# Designing a nanobody against a grass yippee-like protein

The target is Protein yippee-like, from Poaceae.

Target sequence: MAAATTPEENAAAAAAVDAITETTNRFTVNTDAAGAGPLKLDDVDGNVYSCKRCGTLLAVADDIVSKSFHCKNGKAYLFDNVVNVTVGEKEDRMTITGMYSVSDIFCVGCGEIVGWKYEAAHERSQKYKEGKFVLERYQLLGAE

Starting nanobody (VHH), numbered sequentially along the chain: EVQLVESGGGLVQAGGSLRLSCVASGITLSDNLMAWYRQPPGNERDWVATIALKSPFYADSVKGRFTVSRDNAKNTLYLQMNSLEPEDTATYYCWDELHGIWGQGTLVTVSS

Here is the predicted structure of the unmutated complex.
């Protein structure tokens, strides 16, 4: 059940975001959705976050782990999962909370870098970030 | 001025329980990433638990015995500590990652 997002609705991202829950949920796409419709954005509860530049759906509010992140360009949110991104090469990054291995993530709709994925965290207190994604708030359309 | 104030520490026998509180003033904790750390006597401060919006994370040494939670209406972070062991003896601090502030600490002593 894929939710192939209809492109025309995404062109007016603000209206699409307010209308109804969009599905981004599972991209384990099985076209075995013979009787049940395909996976759709409207299967998603709550507010959505879309790429500011092209309107591609990137995440849902239910997947927010923390809103307490800050990066050079302002606020950032940590998510359990994001969709419609490609993952760049791993690189090591030293921050005030220690060493990480991260990969930048890019919107599939426009190629814009939108954040990063934590591949590894070296400090025990930070291991909860592993496998999770940061989206920079200024790259997103969606509720604050 | 922004403050975090811990309370609830004290002397307890091994196997006992305590609940620590961390009350914030001057800020709202509701969505902040918050953590508990502890400093055993003569040792470095060590991470205990973190709570994000709703998801808690624990150090291996306390998993299953400690529970972190928050009450947004009271602007308070809690640490429920069960099955206490002498190795849990420490000064416990709460920490607000967004604002980079620490509380003053509350002493927990677990006697054998």
């Amino acid at each position: 059940m894929a939710a192939a997002t209809t492109p025309e609705e995404n062109a007016a991202a603000a209206a699409a975001v307010d209308a109804i829950t969009e599905t981004t949920n599972r991209f384990t796409v099985n076209t075995d959705a013979a009787g049940a419709g395909p996976l759709k954005l409207d299967d998603v509860d709550g507010n959505v976050y879309s790429c500011k530049r092209c309107g591609t759906l990137l995440a849902v509010a239910d997947d927010i782990v923390s809103k307490s992140f800050h990066c050079k360009n302002g606020k950032a949110y940590l998510f359990d999962n994001v969709v419609n991104v490609t993952v760049g090469e791993k690189e090591d990054r030293m921050t005030i909370t220690g060493m990480y291995s991260v990969s930048d993530i890019f919107c599939v709709g426009c190629g814009e870098i939108v954040g990063w994925k934590y591949e590894a965290a070296h400090e025990r207190s930070q291991k909860y970030k592993e496998g999770k994604f940061v989206l920079e708030r200024y790259q997103l359309l969606g509720a604050e | 001025e922004v403050q975090l104030v811990e309370s609830g520490g004290g002397l307890v026998q091994a196997g006992g329980s305590l609940r620590l509180s961390c009350v914030a003033s001057g800020i709202t904790l509701s969505d902040n990433l918050m953590a508990w750390y502890r400093q055993p006597p003569g040792n470095e401060r060590d991470w205990v638990a973190t709570i994000a919006l709703k998801s808690p994370f624990y150090a291996d040494s306390v998993k299953g015995r400690f529970t972190v939670s928050r009450d947004n209406a009271k602007n308070t972070l809690y640490l429920q500590m069960n099955s206490l062991e002498p190795e849990d003896t420490a000064t416990y601090y709460c920490w607000d990652e967004l604002h980079g502030i620490w509380g003053q600490g509350t002493l927990v002593t677990v006697s054998s």

All structures and binding effects here are computed estimates that only experiments could confirm.

## 1. H99Y

The binder's His99, in CDR3, makes no lasting contact with the target, so what does a tyrosine there, H99Y, do?

Predicted affinity is lower, and the starting sequence remains the working design. The variant cannot be placed reliably on the target, so contacts offer no explanation.

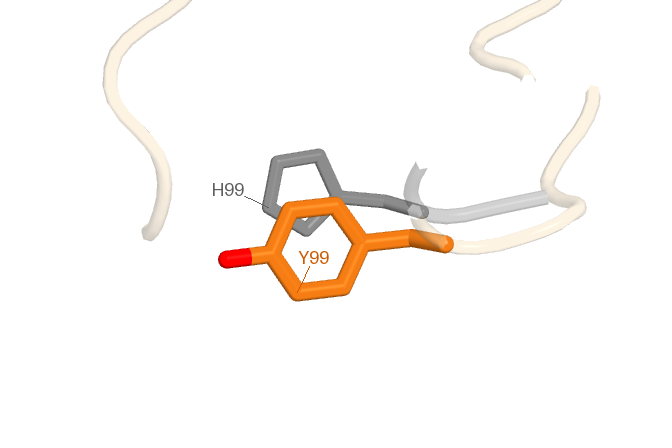
H99Y, with the old side chain gray and the new one orange; target residues, blue in close-ups, are too distant to appear here. The close-ups each come from a single predicted structure, whose polar contacts are dashed; the discussion ignores those that don't recur across predictions.

## 2. L53I+F57Y+L98Y

In CDR2, Leu53 lies against target Ile64 and Val65, sharing a backbone hydrogen bond with the latter, and Phe57 rests on target Tyr128. In CDR3, Leu98 touches target Ser68. How does L53I+F57Y+L98Y fare?

The modelled interface improves, and all three edits enter the working design. In a shifted pose, the earlier contacts persist, while Ile53 also reaches target Ser66 and Tyr98 reaches target His70. Broader coverage of this target loop may explain the gain, though no single edit can be credited.

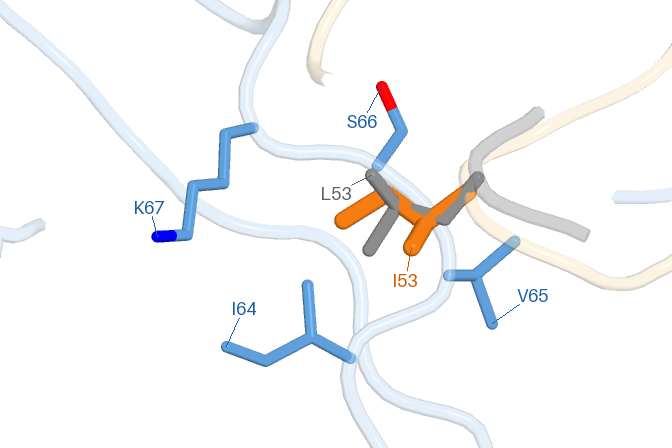
L53I beside target Ile64, Val65, Ser66 and Lys67.

## 3. T28D

What follows when T28D puts a negative charge on CDR1, where Thr28 has no regular partner on the target?

The predicted effect is positive, and Asp28 is kept. The binder repositions, but the aspartate forms no lasting contact either, which leaves the gain unexplained.

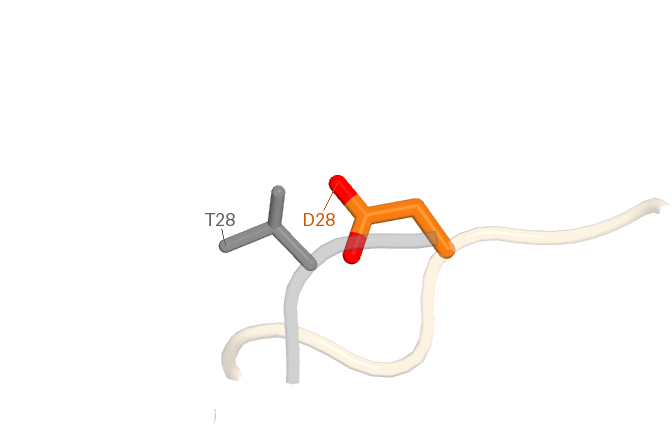
T28D, with no target residue near enough to show.

## 4. A52G+G100L

Ala52 in CDR2 sits against target Val65, while Gly100 in CDR3 has no consistent contact. What comes of removing one side chain and adding another with A52G+G100L?

The pair is predicted to strengthen binding and is carried forward. Gly52 only grazes Val65, and Leu100 finds a hydrophobic partner in target Ile96. As the pose changes, the binder's Asp31 gains backbone hydrogen bonds with target Ser66 and Lys67 and settles against Lys67. Both new contact areas plausibly help, but the edits' separate contributions are unknown.

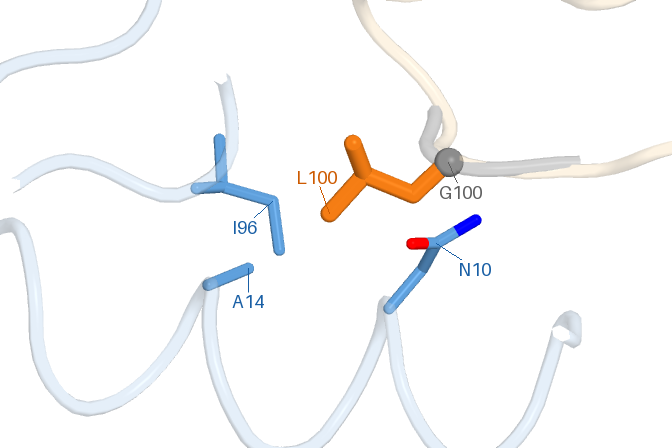
G100L near target Ile96, Asn10 and Ala14, with the old binder superimposed on the new pose.

## 5. L33H

Leu33 in CDR1 now nestles among target Ser66, Phe69 and Tyr128. How does this site respond to the polar ring introduced by L33H?

Predicted affinity is much lower, so Leu33 stays. No dependable pose emerges. The target's aromatic rings probably suit a nonpolar leucine better than histidine, whose nitrogens need hydrogen-bond partners when buried.

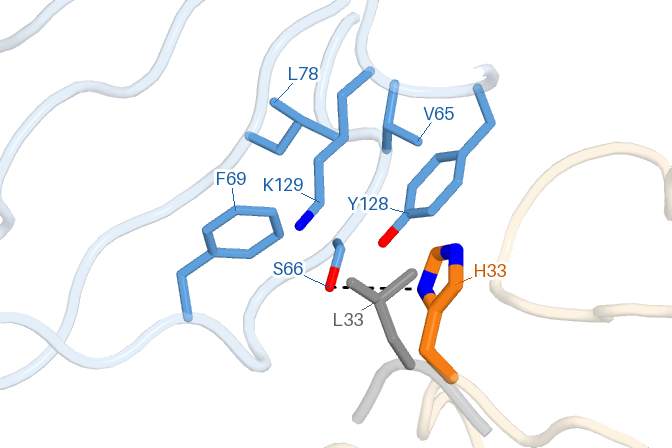
L33H amid target residues including Ser66, Phe69, Leu78 and Tyr128.

## 6. D31G

The binder's Asp31 leans on target Lys67 and hydrogen-bonds through its backbone to Ser66 and Lys67. What happens when D31G removes its side chain?

The edit is predicted to be about neutral, and the working design retains Asp31. Glycine loses the packing against Lys67 but preserves the backbone bonds and adds one with target Ser68. This suggests that the main chain does most of the work here.

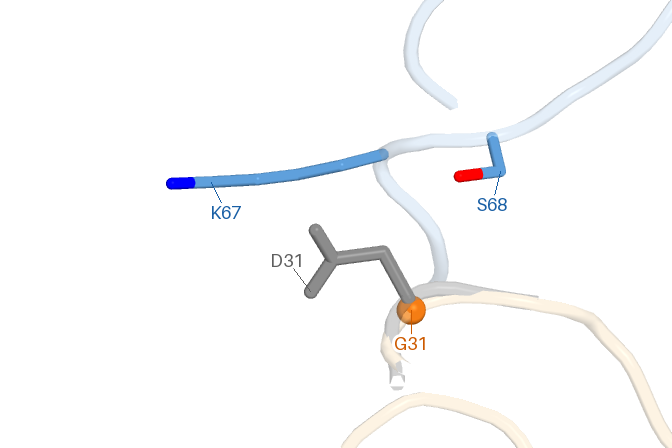
D31G next to target Lys67 and Ser68.

## 7. D31H+W95N+Y98E

The binder's Asp31 holds target Ser66 and Lys67, and its Trp95, in CDR3, brushes target Thr97. Its Tyr98 lies along target Ser68, Phe69 and His70, with a backbone hydrogen bond to His70. Where does D31H+W95N+Y98E lead?

The combination is predicted to be strongly deleterious, and none of it is kept. The binder's placement becomes uncertain. Exchanging two large aromatic side chains for smaller polar ones may cost packing, but the loss cannot be assigned to one edit.

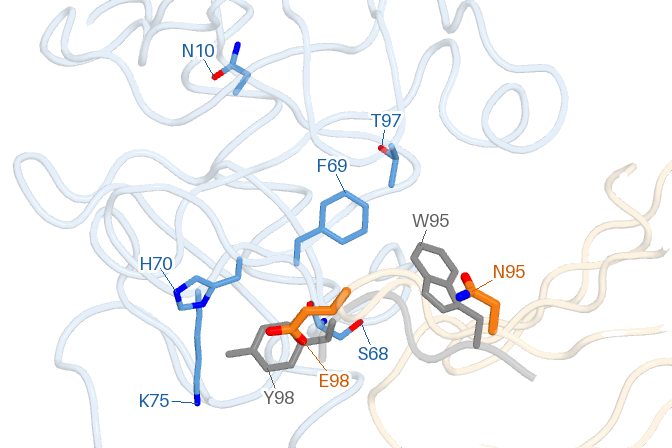
Y98E and W95N with target residues including Ser68, Phe69, His70, Lys75 and Thr97.

## 8. K54H

Lys54 in CDR2 donates a hydrogen bond to the backbone of target Asp62. What is the effect of K54H?

The edit is predicted to weaken binding greatly, and Lys54 remains. The variant has no trustworthy pose to inspect. Histidine is shorter and mostly uncharged, so it may lack both the reach and the charge that suit this acidic spot.

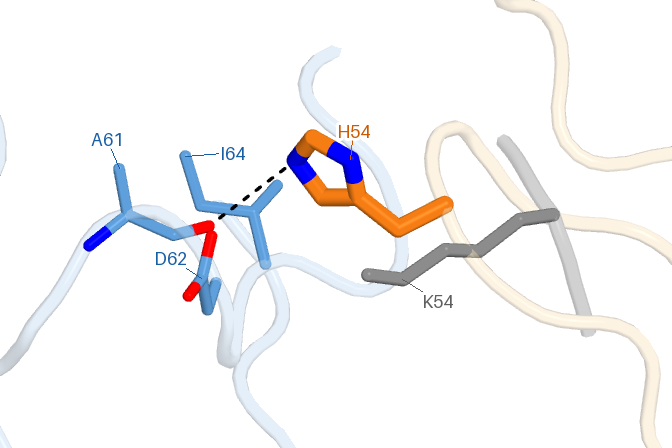
K54H beside target Ala61, Asp62 and Ile64.

## 9. L33A

The binder's Leu33 still contacts target Ser66, Phe69 and Tyr128. What if L33A keeps it nonpolar but makes it small?

The predicted effect is strongly negative, and the edit is dropped. Again the complex has no well-defined arrangement. Since alanine and histidine both fare badly, the site seems to need leucine's size and shape as well as its hydrophobicity.

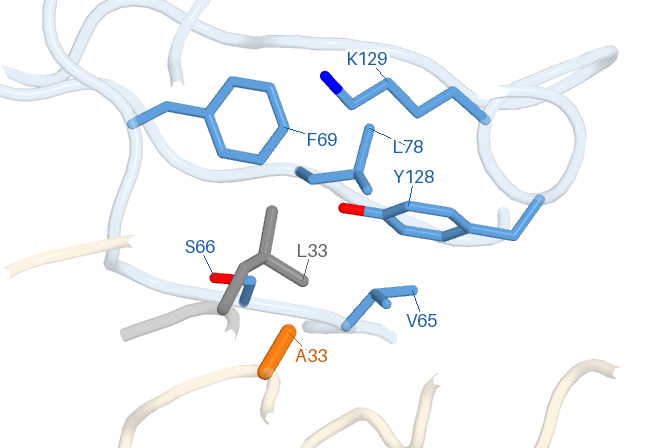
L33A facing target Val65, Ser66, Phe69, Leu78, Tyr128 and Lys129.

## 10. D31Y

With the binder's Asp31 backbone-bonded to target Ser66 and Lys67 and resting against the lysine, how does the large ring of D31Y fare?

Predicted affinity is lower, so Asp31 stays. Tyrosine keeps those interactions and adds a backbone bond with target Ser68, so the contacts do not account for the decline. Given that glycine is tolerated, bulk may carry a cost here.

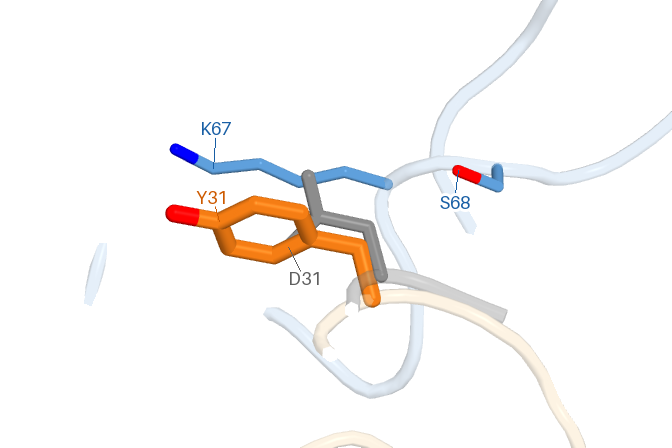
D31Y alongside target Lys67 and Ser68.

## 11. I53F

Ile53 in CDR2 lies along target Val65, Ser66 and Lys67, its backbone hydrogen-bonded to that of Val65. What does a larger hydrophobic side chain, I53F, bring?

The modelled interface deteriorates sharply, and Ile53 is retained. No reliable binding geometry is found. Leucine and isoleucine both allow the backbone pairing, so the rigid phenyl ring may be too bulky for that close approach.

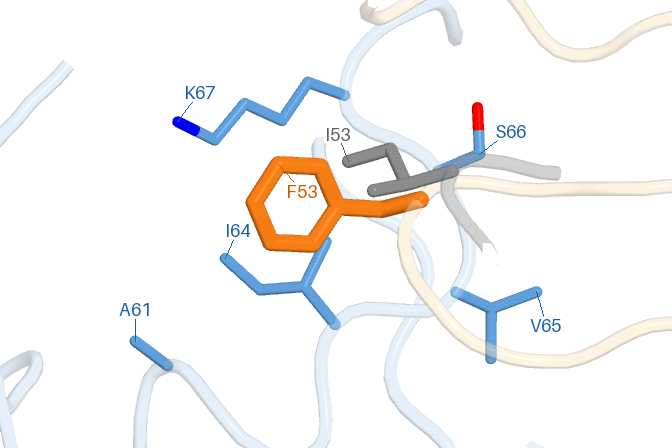
I53F with target Ala61 and Ile64 through Lys67.

## 12. N32D

Asn32 in CDR1 touches target Ser68 and hydrogen-bonds to it. What results from N32D, which adds a charge while keeping nearly the same shape?

Predicted affinity is higher, and Asp32 joins the working design. The hydrogen bond to Ser68 persists, although the packing contact goes. A carboxylate is a strong acceptor, so a better hydrogen bond is a plausible reason.

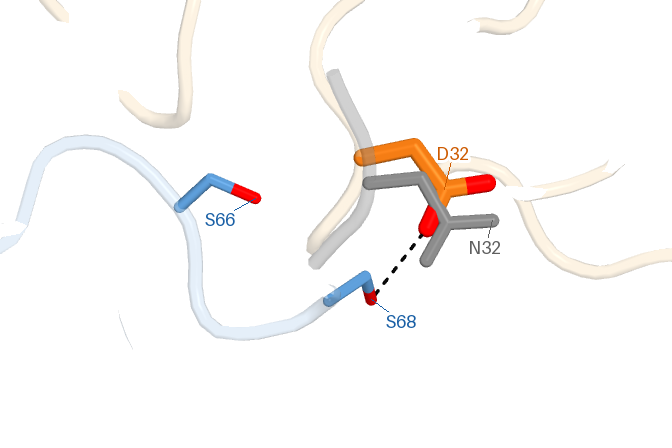
N32D near target Ser66 and Ser68.

## 13. M34V

Met34 in CDR1 does not consistently engage the target. How does the design respond to the shorter, branched side chain of M34V?

This edit is predicted to be beneficial and is adopted. Val34 has no persistent target contact either, so any explanation is indirect. It might help position the neighbouring Asp32 and Leu33.

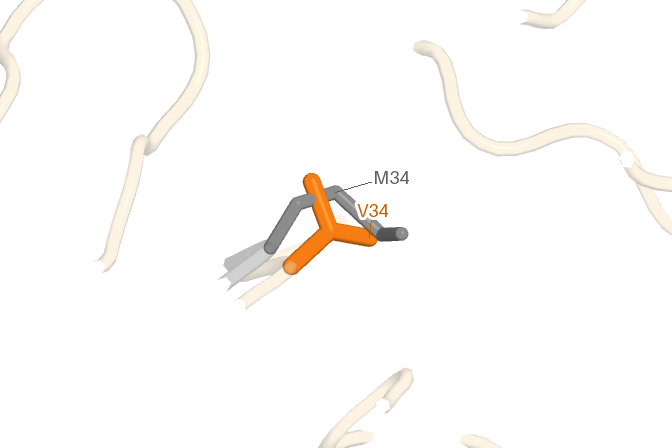
M34V, with no target residue within drawing distance.

## 14. D32Q

The binder's Asp32 hydrogen-bonds to target Ser68. What happens when D32Q substitutes a longer, neutral amide?

The modelled interface deteriorates severely, and Asp32 stays. Gln32 loses the hydrogen bond and only skims target Ser66 and Ser68, while the binder's Ile53 loses contact with target Lys67. Asparagine, also a neutral amide, can make the bond, which points to glutamine's extra length as the likely problem.

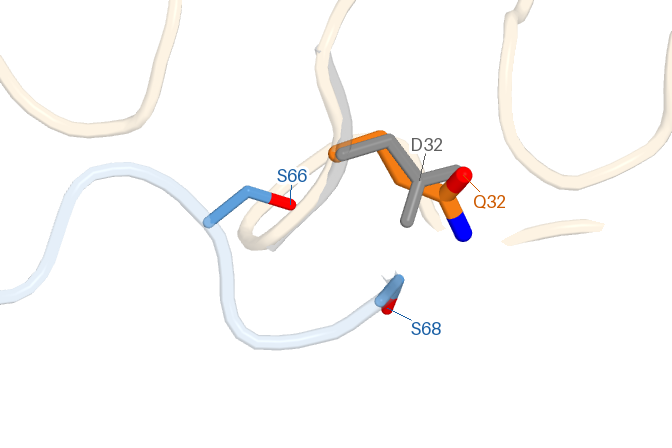
D32Q by target Ser66 and Ser68, with the old binder overlaid on the new pose.

## 15. E97D

Glu97 in CDR3 rests against target Thr97 and forms a salt bridge with target Lys129. How does E97D, the same charge on a shorter side chain, compare?

Predicted affinity is far lower, so the working design keeps Glu97. Aspartate makes only glancing contact with target Thr97, Gln126 and Lys129, and the salt bridge disappears. The charge apparently needs glutamate's extra methylene to reach its partner.

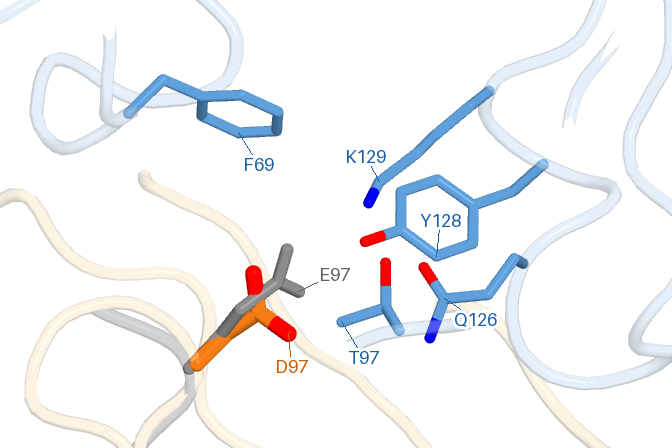
E97D among target residues including Thr97, Gln126 and Lys129.

## 16. Y98N

The binder's Tyr98 now spans target Ser68, Phe69, His70 and Lys75, with its backbone bonded to His70. What does Y98N change?

It is predicted to weaken binding substantially and is not kept. Asn98 still touches Ser68 and hydrogen-bonds to its backbone, but the other contacts vanish. A small polar group seems unable to replace the ring's broad surface.

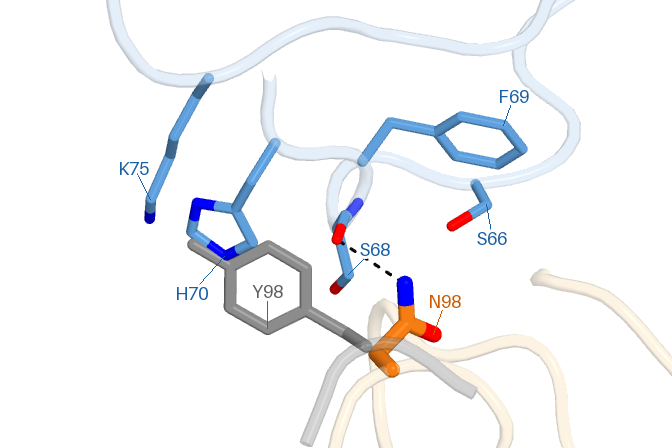
Y98N with target Ser66, Ser68, Phe69, His70 and Lys75.

## 17. D32H

What if D32H replaces the binder's Asp32, the hydrogen-bond partner of target Ser68, with histidine?

The predicted effect is negative, and Asp32 remains. His32 touches Ser68 without hydrogen-bonding to it. Elsewhere in the binder, Ile53 parts from target Lys67 and Tyr98 from target Phe69. As with glutamine, a larger residue appears to disturb the fit along the target loop.

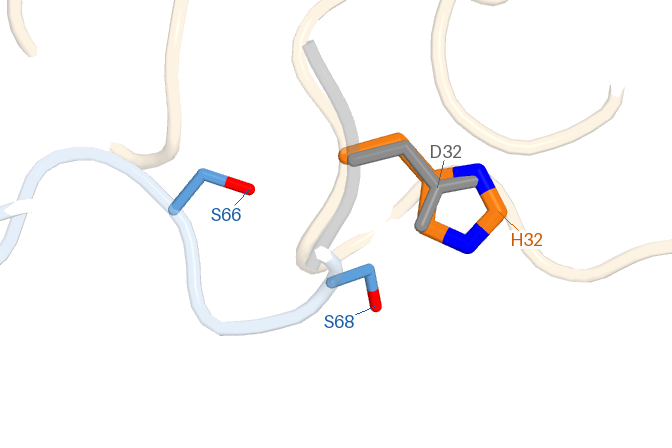
D32H beside target Ser66 and Ser68.

## The resulting design

The best design is the one reached in trial 13, carrying T28D+N32D+M34V+A52G+L53I+F57Y+L98Y+G100L. Its predicted affinity is far higher than that of the starting nanobody, and its interface is modelled with confidence.

Final sequence: EVQLVESGGGLVQAGGSLRLSCVASGIDLSDDLVAWYRQPPGNERDWVATIGIKSPYYADSVKGRFTVSRDNAKNTLYLQMNSLEPEDTATYYCWDEYHLIWGQGTLVTVSS

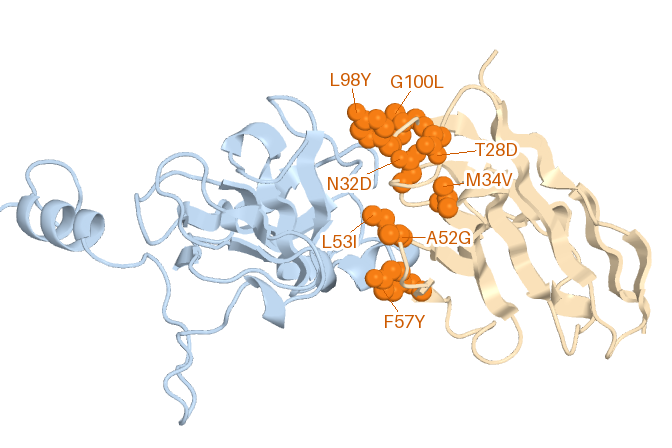
The whole final complex, with the target pale blue, the binder pale orange and side chains that differ from the start as orange spheres.

## What this target wants from a binder

The predictions favor a binder that follows the target loop from Val65 to His70, making backbone hydrogen bonds from binder positions 31, 53 and 98. Along it, they prefer aspartate or glycine at 31, a short hydrogen-bonding aspartate at 32, an aliphatic residue such as isoleucine at 53, and a broad tyrosine ring at 98.

Hydrophobic contacts extend the modelled interface. The binder's Leu33 fits against target Phe69 and Tyr128, its Tyr57 against Val65, Tyr128 and Lys132, and its Leu100 against Ile96. Long charged side chains supply salt bridges, from binder Lys54 to target Asp62 and from binder Glu97 to target Lys129. The binder's Asp28 and Val34 are also favored, although neither makes lasting contact.

The predictions argue against shrinking Leu33 or making it polar, adding bulk at binder positions 31, 32 or 53, replacing Lys54 or Glu97 with shorter residues, removing the ring at 98, and putting tyrosine at 99. Matching the general chemistry appears insufficient here unless the side chain also has a suitable length and shape.